# Antibody variants against a DUF3227 domain-containing protein

The target is a DUF3227 domain-containing protein from a Thermoproteota archaeon.

Target sequence: MREDIMQDPVARKFNANFFEDMLANAVVETLEEILGSVATGAIIRMIAELNQSSRESALRDPKALHLGLLGLFGKEGKIIERRILQKLRNNVEAQIDVDGDFLEEIEKIGISYFML

Starting antibody Fv, with heavy (H:) and light (L:) chains each numbered sequentially: VH: QVQLVESGGGVVRPGRSLRLSCAASGFTFSDYLMNWVRQAPGKGLEWVAYILQLWNIRYYRDSVKGRFTISRDDSKNTLYLQMNSLRTEDTAVYYCARLSRLETTSGKTGIGIDVWGLGTTVTVSS VL: DIVMTQSPLSLSVTPGEPASISCRSSQSLLQSNGNTYLDWYLQKPGHSPQLLIYLVSSRASGVPDRFSGSGSGTEYTLKISRVEAEDVGVYYCMQLDLKSITFGQGTKLEIK

Backbone model:
């Protein structure tokens, strides 16, 4: 029997990289479905430039995505966000309201999986 | 070997700023939700803020929201608390605190603050 | 905001005798996943707090079995079956929900 006070004895799937990759993939897939691959690359570059970061960092940053999508697409940016939330809902156990606030719904994923 | 060491406390006048740091060692810092908890002289424990590494998720007690910013640098194993617009009621010992997932013998997962630093003292006075 | 109310705020106990500390929450702490994130902490004089009990009734590593926790809904209790000199300090209950953490006011335990 180990003497250690605390370990994480549960093999839990809380892995920040997994969730960051899940978000990035949902964004890329959504944009490709709407705009095609070439335009998707250009849009991601523009979001990254607006965020003053790398493309990889911007895709992993919900606030950068929110501001970029609304800045580039205005009202239609919310439609894109809704579709991103739909893809995320399909891959998580957390209850996601696809018509809810984009940033709040993304946060639910992270918090809910830490608590599980 | 698991250790949290706070620094950056001091004596300042109201309205000024301080930045607290907490150096972590002996564990994989990025796996844990980190907290600041404070204790005013002769008073009880009061949670201040917590932060996850994921997506910059941060939460604050209402009385510090807009004035304090919690942040972390996982490459340096360091937690920060930027405290602006300090008030006399912010006078306290500030503890760095690690929140961990803890498995029971029946396989349920609980949550507890299992590692605490020694604290750093912040005094805000005229 | 969930308010955590402890009673008594101060307790003086003869060594070897039991002690009991209550914690009441302003609303049920039962989460939708069936868990209740209610902890107990001890702060010995001159020291940082230490975890005693998590998930209402689970003892943290190294905590003697004379400490036990119980409760549900809005009422929780920490019991010490035989108080020892090393048990002096301030006891706090704590709840965690998804967006905040709240401590009780503390209960100071002293030896008579």
């Amino acid at each position: 029997m180990r003497e250690d006070i605390m370990q994480d004895p549960v093999a839990r799937k809380f892995n920040a990289n997994f969730f960051e990759d899940m978000l990035a993939n949902a964004v890329v897939e959504t944009l490709e479905e709407i705009l095609g691959s070439v335009a998707t690359g250009a849009i991601i570059r523009m979001i990254a430039e607006l965020n003053q970061s790398s493309r990889e960092s911007a895709l992993r940053d919900p606030k950068a995505l929110h501001l970029g999508l609304l800045g580039l697409f205005g009202k239609e940016g919310k439609i894109i966000e809704r579709r991103i939330l739909q893809k995320l809902r399909n891959n998580v156990e957390a209850q996601i309201d696809v018509d809810g606030d984009f940033l709040e719904e993304i946060e639910k994923i992270g918090i809910s999986y830490f608590m599980l | 070997q698991v250790q949290l060491v706070e620094s950056g406390g001091g004596v300042v006048r109201p309205g000024r700023s301080l930045r607290l740091s907490c150096a972590a060692s002996g564990f994989t810092f990025s796996d844990y939700l980190m907290n600041w908890v404070r204790q005013a002289p002769g008073k009880g424990l009061e949670w201040v803020a917590y932060i996850l590494q994921l997506w910059n998720i941060r939460y604050y007690r209402d009385s510090v929201k807009g004035r304090f910013t919690i942040s972390r640098d996982d490459s340096k194993n360091t937690l920060y608390l930027q405290m602006n617009s300090l008030r006399t009621e912010d006078t306290a010992v500030y503890y760095c605190a690690r929140l961990s997932r803890l498995e029971t013998t029946s396989g349920k997962t609980g949550i507890g603050i299992d590692v605490w630093g020694l604290g750093t003292t912040v005094t805000v006075s005229s | 905001d969930i308010v955590m109310t402890q009673s008594p705020l101060s307790l003086s106990v003869t060594p070897g005798e039991p002690a009991s500390i209550s914690c009441r929450s302003s609303q049920s702490l039962l989460q939708s996943n069936g868990n209740t994130y209610l902890d107990w902490y001890l702060q010995k004089p001159g020291h940082s707090p230490q975890l005693l009990i998590y998930l209402v009734s689970s003892r943290a590593s190294g905590v003697p079995d004379r400490f036990s926790g119980s409760g549900s809904g809005t009422e929780y209790t920490l019991k010490i079956s035989r108080v020892e000199a090393e048990d002096v300090g301030v006891y706090y209950c704590m709840q965690l929900d998804l967006k905040s953490i709240t401590f009780g006011q503390g209960t100071k335990l002293e030896i008579k």

All structures and binding effects described here come from computed models of the complex, not from measurements.

## 1. H:L33I

The variant H:L33I, in CDR-H1, is a poorer predicted binder than the starting design, which remains the reference. H:Leu33 rests against target Phe114, whereas the isoleucine variant cannot be placed reliably on the target. The two side chains are the same size, so shape is the likely cause: isoleucine branches at the β-carbon, closer to the backbone.

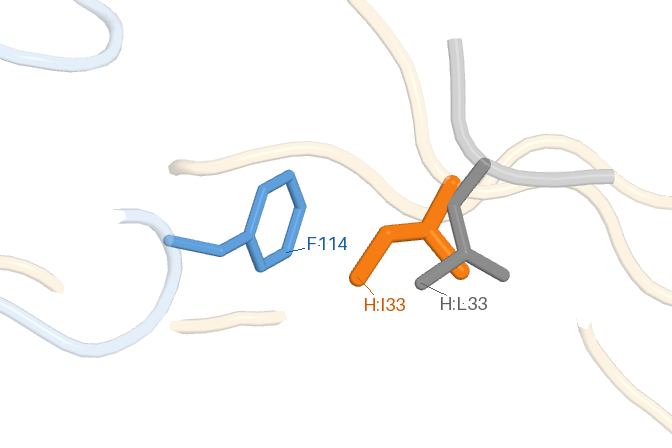
H:L33I beside target Phe114, with the old side chain in gray, the new one in orange and the target in blue. Dashes in these pictures mark polar contacts in a single prediction; some don't hold up in repeat predictions, and the text doesn't count them.

## 2. L:L96M

Predicted affinity increases greatly with L:L96M, in CDR-L3. Both leucine and methionine pack against target Met115, and the contacts change elsewhere. H:Arg101 gains hydrogen bonds to the backbone of target Arg12 and Lys13, and H:Glu103 settles against Arg12, while L:Leu98 loses Met115. The flexible, unbranched methionine may let the two proteins seat together more comfortably. This variant becomes the reference.

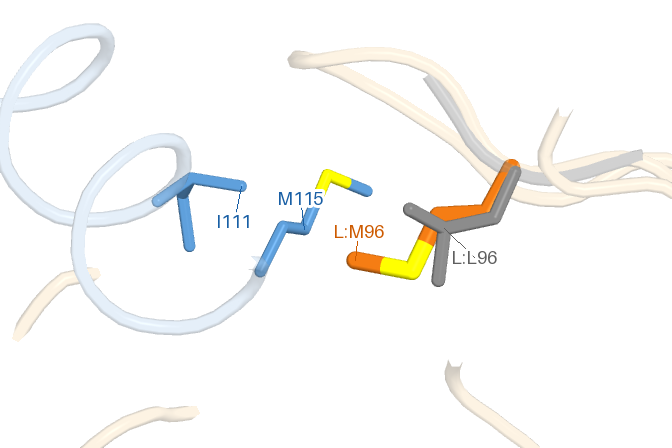
L:L96M with target Ile111 and Met115, the old binder superimposed on the new pose.

## 3. L:N33Y

In CDR-L1, L:N33Y is predicted to be very harmful. L:Asn33 only grazes target Glu93 and Leu116, yet replacing it leaves no dependable model of the complex. A large aromatic ring may not fit beside the target's C-terminus, since light contact need not mean free space. The asparagine stays.

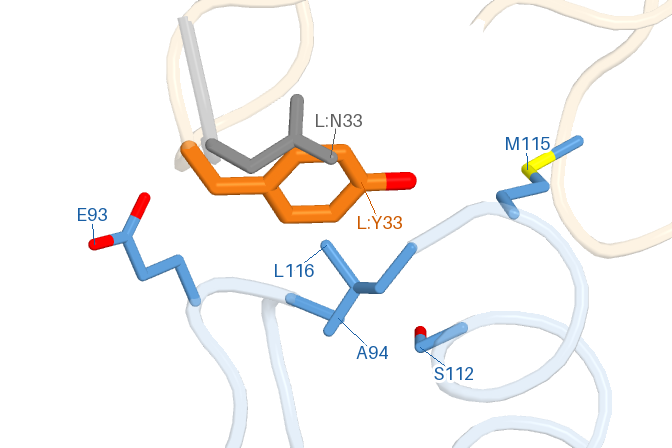
L:N33Y overlaid on the earlier pose, near target Glu93, Met115 and Leu116.

## 4. L:M96I/L:L98I

The CDR-L3 pair L:M96I/L:L98I gives a much poorer predicted binder and is set aside. L:Ile96 hardly reaches target Met115. L:Leu98 lies against target Lys108, Ile111 and Ser112, while its replacement contacts Ile111 and Met115. Across the interface, H:Leu99 loses target Phe114, and H:Arg101 loses both target Phe14 and its hydrogen bond to Lys13. That bond arrived with L:Met96, which suggests that removing the methionine contributes, although the two mutations are not separated.

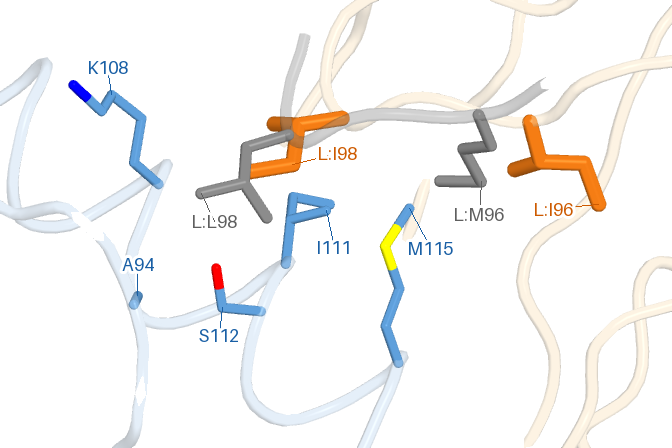
L:M96I/L:L98I with target Lys108, Ile111, Ser112 and Met115.

## 5. H:L54P/L:D97K

With H:L54P/L:D97K, predicted affinity decreases sharply. In the reference, H:Leu54 of CDR-H2 nestles among target Phe14, Ala16, Phe19, Glu20 and Gly110, while L:Asp97 of CDR-L3 only skims target Ile111 and Met115. The variant has no trustworthy pose. Proline could remove hydrophobic packing and constrain the loop backbone, but the charge reversal may also matter. Neither mutation is kept.

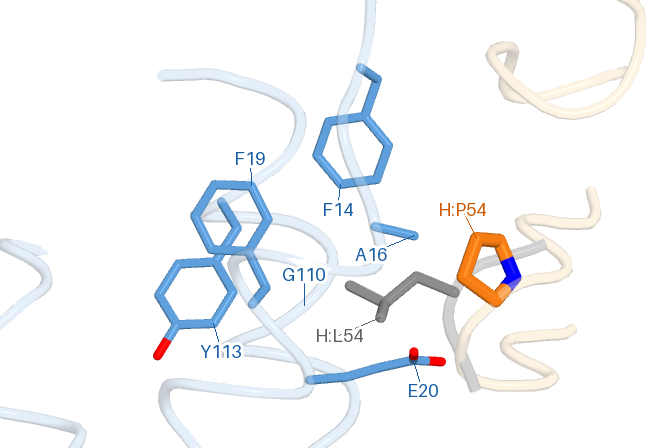
H:L54P overlaid on the earlier pose, among target Phe14, Ala16, Phe19, Glu20 and Gly110.

## 6. H:I111V

The CDR-H3 mutation H:I111V is predicted to be harmless, with no clear benefit. H:Ile111 makes marginal contact with target Phe114 and Met115, and valine, one carbon smaller, packs against Met115. Either β-branched hydrophobic residue appears adequate here. The reference retains isoleucine.

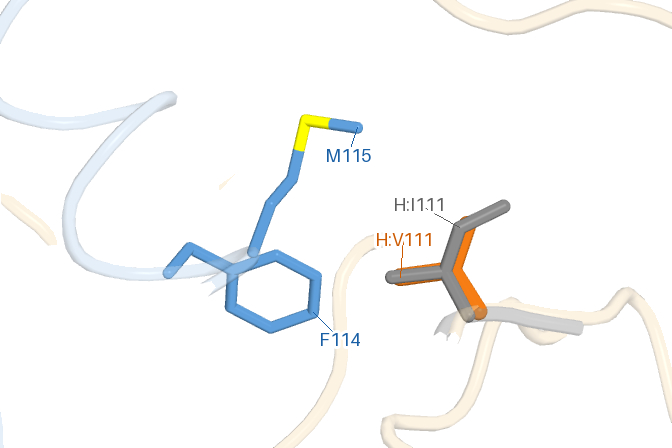
H:I111V beside target Phe114 and Met115.

## 7. H:W55F

Introducing H:W55F into CDR-H2 makes a much poorer predicted binder. H:Trp55 spans target Glu20, Leu23, Pro62, Ile106 and Gly110 and hydrogen-bonds to the backbone of Arg60. Phenylalanine keeps most of this packing and adds target Phe19, but loses Gly110 and the hydrogen bond. A new hydrogen bond from H:Tyr59 to target Glu107 does not compensate. The site seems to suit the indole, which offers both a broader surface and an NH donor, and tryptophan is retained.

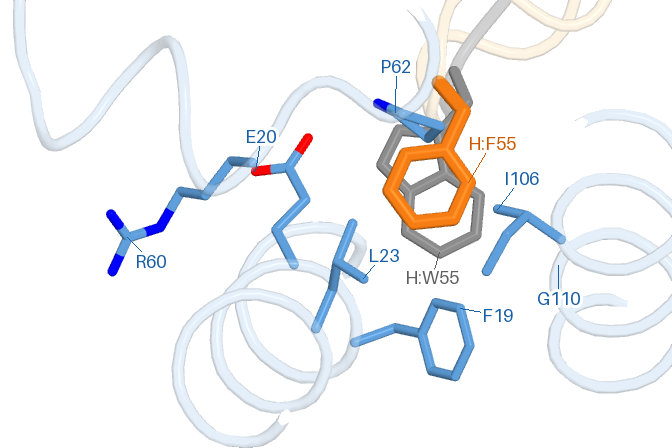
H:W55F among target Phe19, Glu20, Leu23, Arg60, Pro62 and Ile106.

## 8. H:L33V

Predicted affinity decreases with H:L33V, so the reference stands. Valine keeps the contact with target Phe114 and adds Met115, but the antibody shifts. H:Tyr50 trades target Ile111 for Met115, and H:Leu52 and H:Leu54 both lose target Phe14. Together with the isoleucine result, this suggests that β-branching fits poorly at this CDR-H1 position.

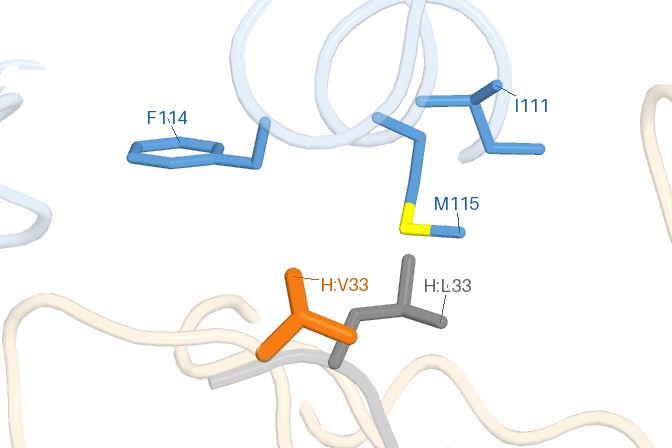
H:L33V with target Ile111, Phe114 and Met115.

## 9. H:W55V/H:R101I

The combination H:W55V/H:R101I is predicted to be strongly harmful, and no convincing complex emerges. In the reference, H:Arg101 of CDR-H3 pairs its backbone with that of target Arg12, hydrogen-bonds to the backbone of Lys13, Phe114 and Leu116, and packs against Phe14 and Phe114. It thus bridges the target's N-terminal loop and its C-terminus. An isoleucine side chain cannot donate hydrogen bonds, and valine is far too small to cover the surface under H:Trp55. Either loss might explain the result, and both mutations are dropped.

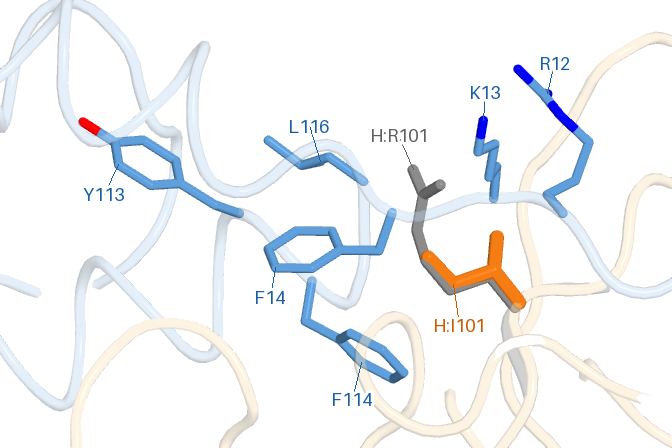
H:R101I overlaid on the earlier pose, with target Arg12, Lys13, Phe14, Phe114 and Leu116.

## 10. H:L33M/H:T109W

The variant H:L33M/H:T109W is a far poorer predicted binder and is not carried forward. In the reference, H:Leu33 meets target Phe114, and H:Thr109 of CDR-H3 meets target Leu116. The variant's placement is too uncertain to assign new contacts. Tryptophan may crowd the target's C-terminus, but its effect cannot be distinguished from that of the methionine.

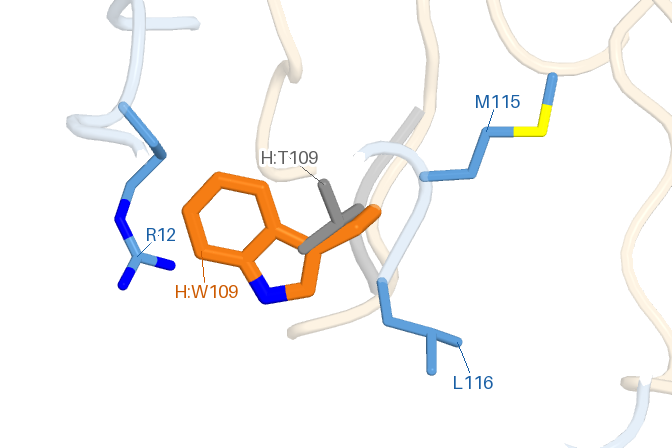
H:T109W overlaid on the earlier pose, near target Arg12, Met115 and Leu116.

## 11. H:L54F

A large decrease in predicted affinity follows H:L54F. Like leucine, phenylalanine contacts target Ala16, Phe19, Glu20 and Gly110, but it loses Phe14 and the binding orientation changes. H:Leu52 parts from target Phe14 and Phe114, and H:Tyr50 from target Ile111. New contacts, including a hydrogen bond from H:Asn56 to target Asp61, do not offset the change. The ring probably cannot occupy this site without displacing its neighbors, and leucine stays.

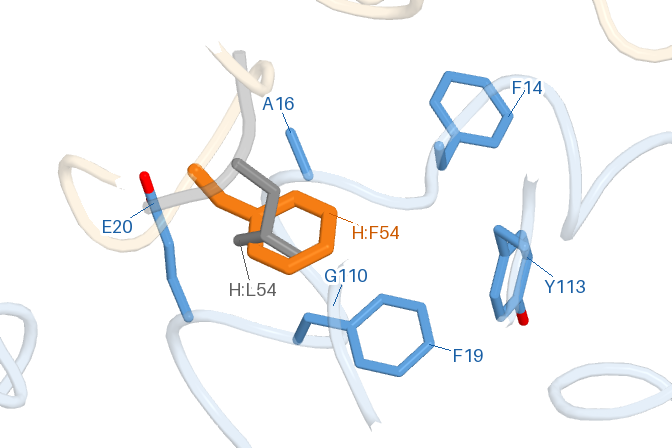
H:L54F among target Phe14, Ala16, Phe19, Glu20 and Gly110.

## 12. L:Q31R/L:D97G

Together, L:Q31R/L:D97G are predicted to be helpful. L:Gln31 of CDR-L1 has no persistent target contact, whereas the longer, positively charged arginine forms a salt bridge with target Glu93 and packs against Met115. L:Gly97, like the aspartate before it, only brushes target Ile111 and Met115. The salt bridge is a plausible source of the gain, though glycine may contribute by removing a charge or relaxing CDR-L3. Both mutations enter the reference.

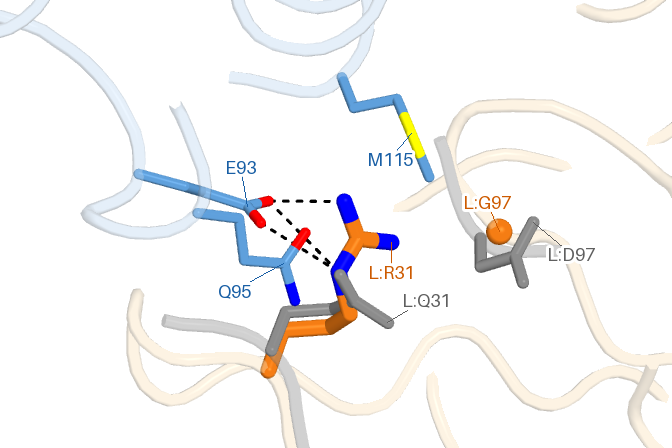
L:Q31R/L:D97G with target Glu93, Gln95 and Met115.

## 13. L:R59L

Predicted affinity is essentially unchanged by L:R59L, in CDR-L2. The arginine makes glancing contact with target Pro9, while leucine rests on target Met6, and L:Ser32 gains a hydrogen bond to the backbone of target Ala94. Added contacts, perhaps because they lie at the rim, bring no evident advantage here. The reference keeps arginine.

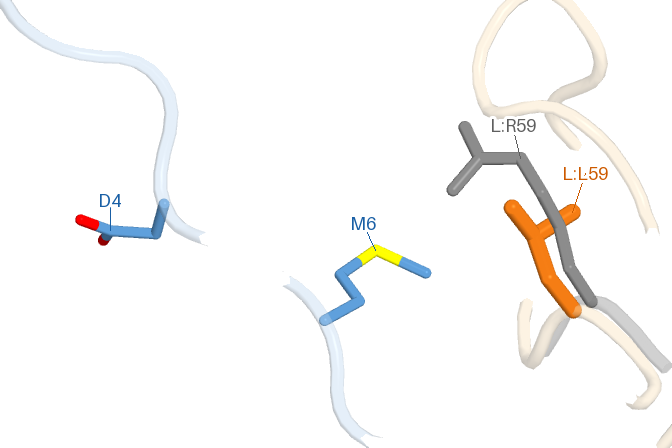
L:R59L near target Asp4 and Met6.

## 14. H:I57W/H:L99Y

Enlarging two side chains through H:I57W/H:L99Y yields a much poorer predicted binder. H:Ile57 of CDR-H2 lies along target Glu107, Gly110 and Ile111, and H:Leu99 of CDR-H3 touches Phe114 on the same helix. With the aromatic replacements, no well-defined binding mode is found. One or both rings may hold the antibody away from this helix. Neither is adopted.

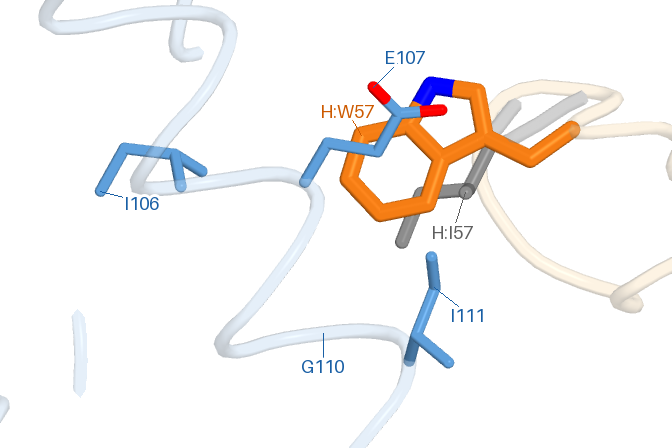
H:I57W beside target Ile106, Glu107, Gly110 and Ile111.

## 15. H:L99Q/H:E103R

The CDR-H3 pair H:L99Q/H:E103R is predicted to be very harmful. Polar H:Gln99 loses leucine's contact with target Phe114 and finds no lasting substitute. H:Glu103 pairs its backbone with target Val10 and lies against Arg12, whereas H:Arg103 pairs with target Met6, packs against Pro9 and forms a salt bridge with Asp8. The antibody moves, separating H:Leu33, H:Tyr50 and H:Leu52 from target Phe114, Ile111 and Phe14, respectively. A new salt bridge apparently cannot repay the loss of central hydrophobic packing. The reference is unchanged.

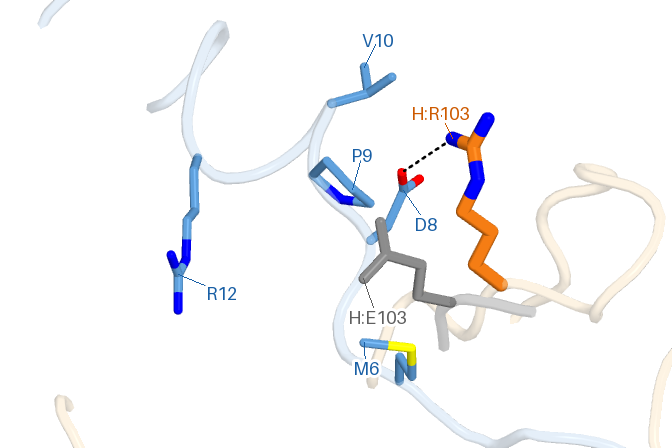
H:E103R with target Met6, Asp8, Pro9, Val10 and Arg12.

## 16. H:I111V/L:S61T

With H:I111V/L:S61T, predicted affinity increases, and the variant becomes the reference. H:Val111 packs against target Met115, as isoleucine does in this background. In CDR-L2, L:Ser61 contacts and hydrogen-bonds to target Asp8, while threonine only grazes Asp8 and Pro9. L:Tyr54 also loses target Pro9. These contacts do not explain the gain. H:I111V alone is neutral in an earlier reference, but the background has changed, so the threonine cannot take sole credit.

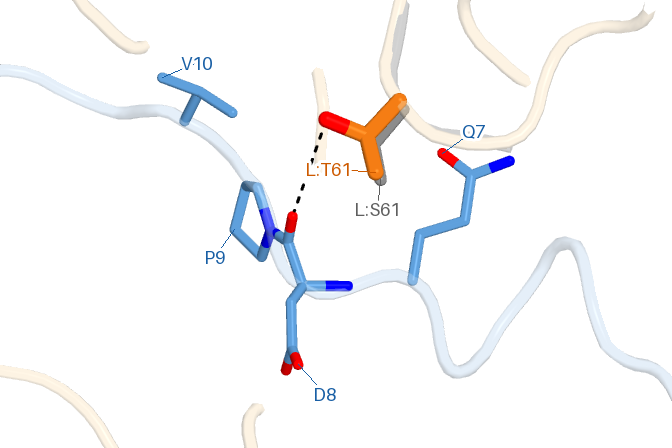
L:S61T near target Gln7, Asp8, Pro9 and Val10, the old binder superimposed on the new pose.

## 17. H:I57R/L:T61A

The variant H:I57R/L:T61A is a far poorer predicted binder, with no reliable pose, and is discarded. In the reference, H:Ile57 covers target Glu107, Gly110 and Ile111, while L:Thr61 scarcely reaches target Asp8 and Pro9. Arginine might seem a natural partner for Glu107, but, like tryptophan, it may be too large for this close approach to the helix. That reading is tentative, because both replacements of H:Ile57 come with a second mutation.

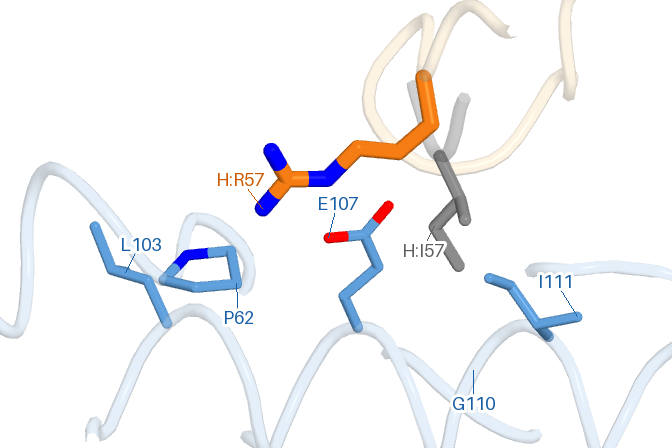
H:I57R with target Pro62, Leu103, Glu107, Gly110 and Ile111.

## The resulting design and what the predictions favor

The best design is variant 16, a much better predicted binder than the start, with a confidently modelled interface. It carries H:I111V/L:Q31R/L:S61T/L:L96M/L:D97G.

Final sequence: VH: QVQLVESGGGVVRPGRSLRLSCAASGFTFSDYLMNWVRQAPGKGLEWVAYILQLWNIRYYRDSVKGRFTISRDDSKNTLYLQMNSLRTEDTAVYYCARLSRLETTSGKTGVGIDVWGLGTTVTVSS VL: DIVMTQSPLSLSVTPGEPASISCRSSQSLLRSNGNTYLDWYLQKPGHSPQLLIYLVSSRATGVPDRFSGSGSGTEYTLKISRVEAEDVGVYYCMQMGLKSITFGQGTKLEIK

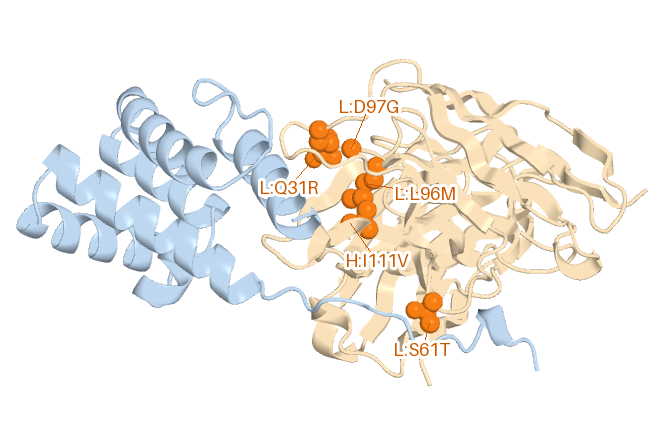
The whole final complex, with the target in pale blue, the binder in pale orange and side chains that differ from the start as orange spheres.

The predictions favor a closely fitted hydrophobic surface over the target's C-terminal helix. H:Leu33, H:Leu52 and H:Leu99 surround target Phe114, while H:Tyr50, H:Ile57, H:Tyr59 and L:Leu98 cover target Ile111. Target Met115 is met by L:Tyr37, by isoleucine or valine at H:111, and by L:96, where methionine is strongly preferred to leucine. Beside this helix, the models favor leucine at H:54 and tryptophan at H:55, with its hydrogen bond to the backbone of target Arg60.

Two arginines supply polar anchors: H:Arg101 engages backbone groups near both ends of the target, and L:Arg31 pairs with target Glu93. The evidence for each comes from a double mutation.

The predictions disfavor β-branching at H:33, phenylalanine at H:54 or H:55, and tyrosine at L:33. Paired mutations also caution against proline at H:54, bulky residues at H:57 or H:109, and polar or aromatic replacements at H:99. New contacts at the rim appear worthwhile only when the packing around target Phe14, Ile111 and Phe114 is preserved.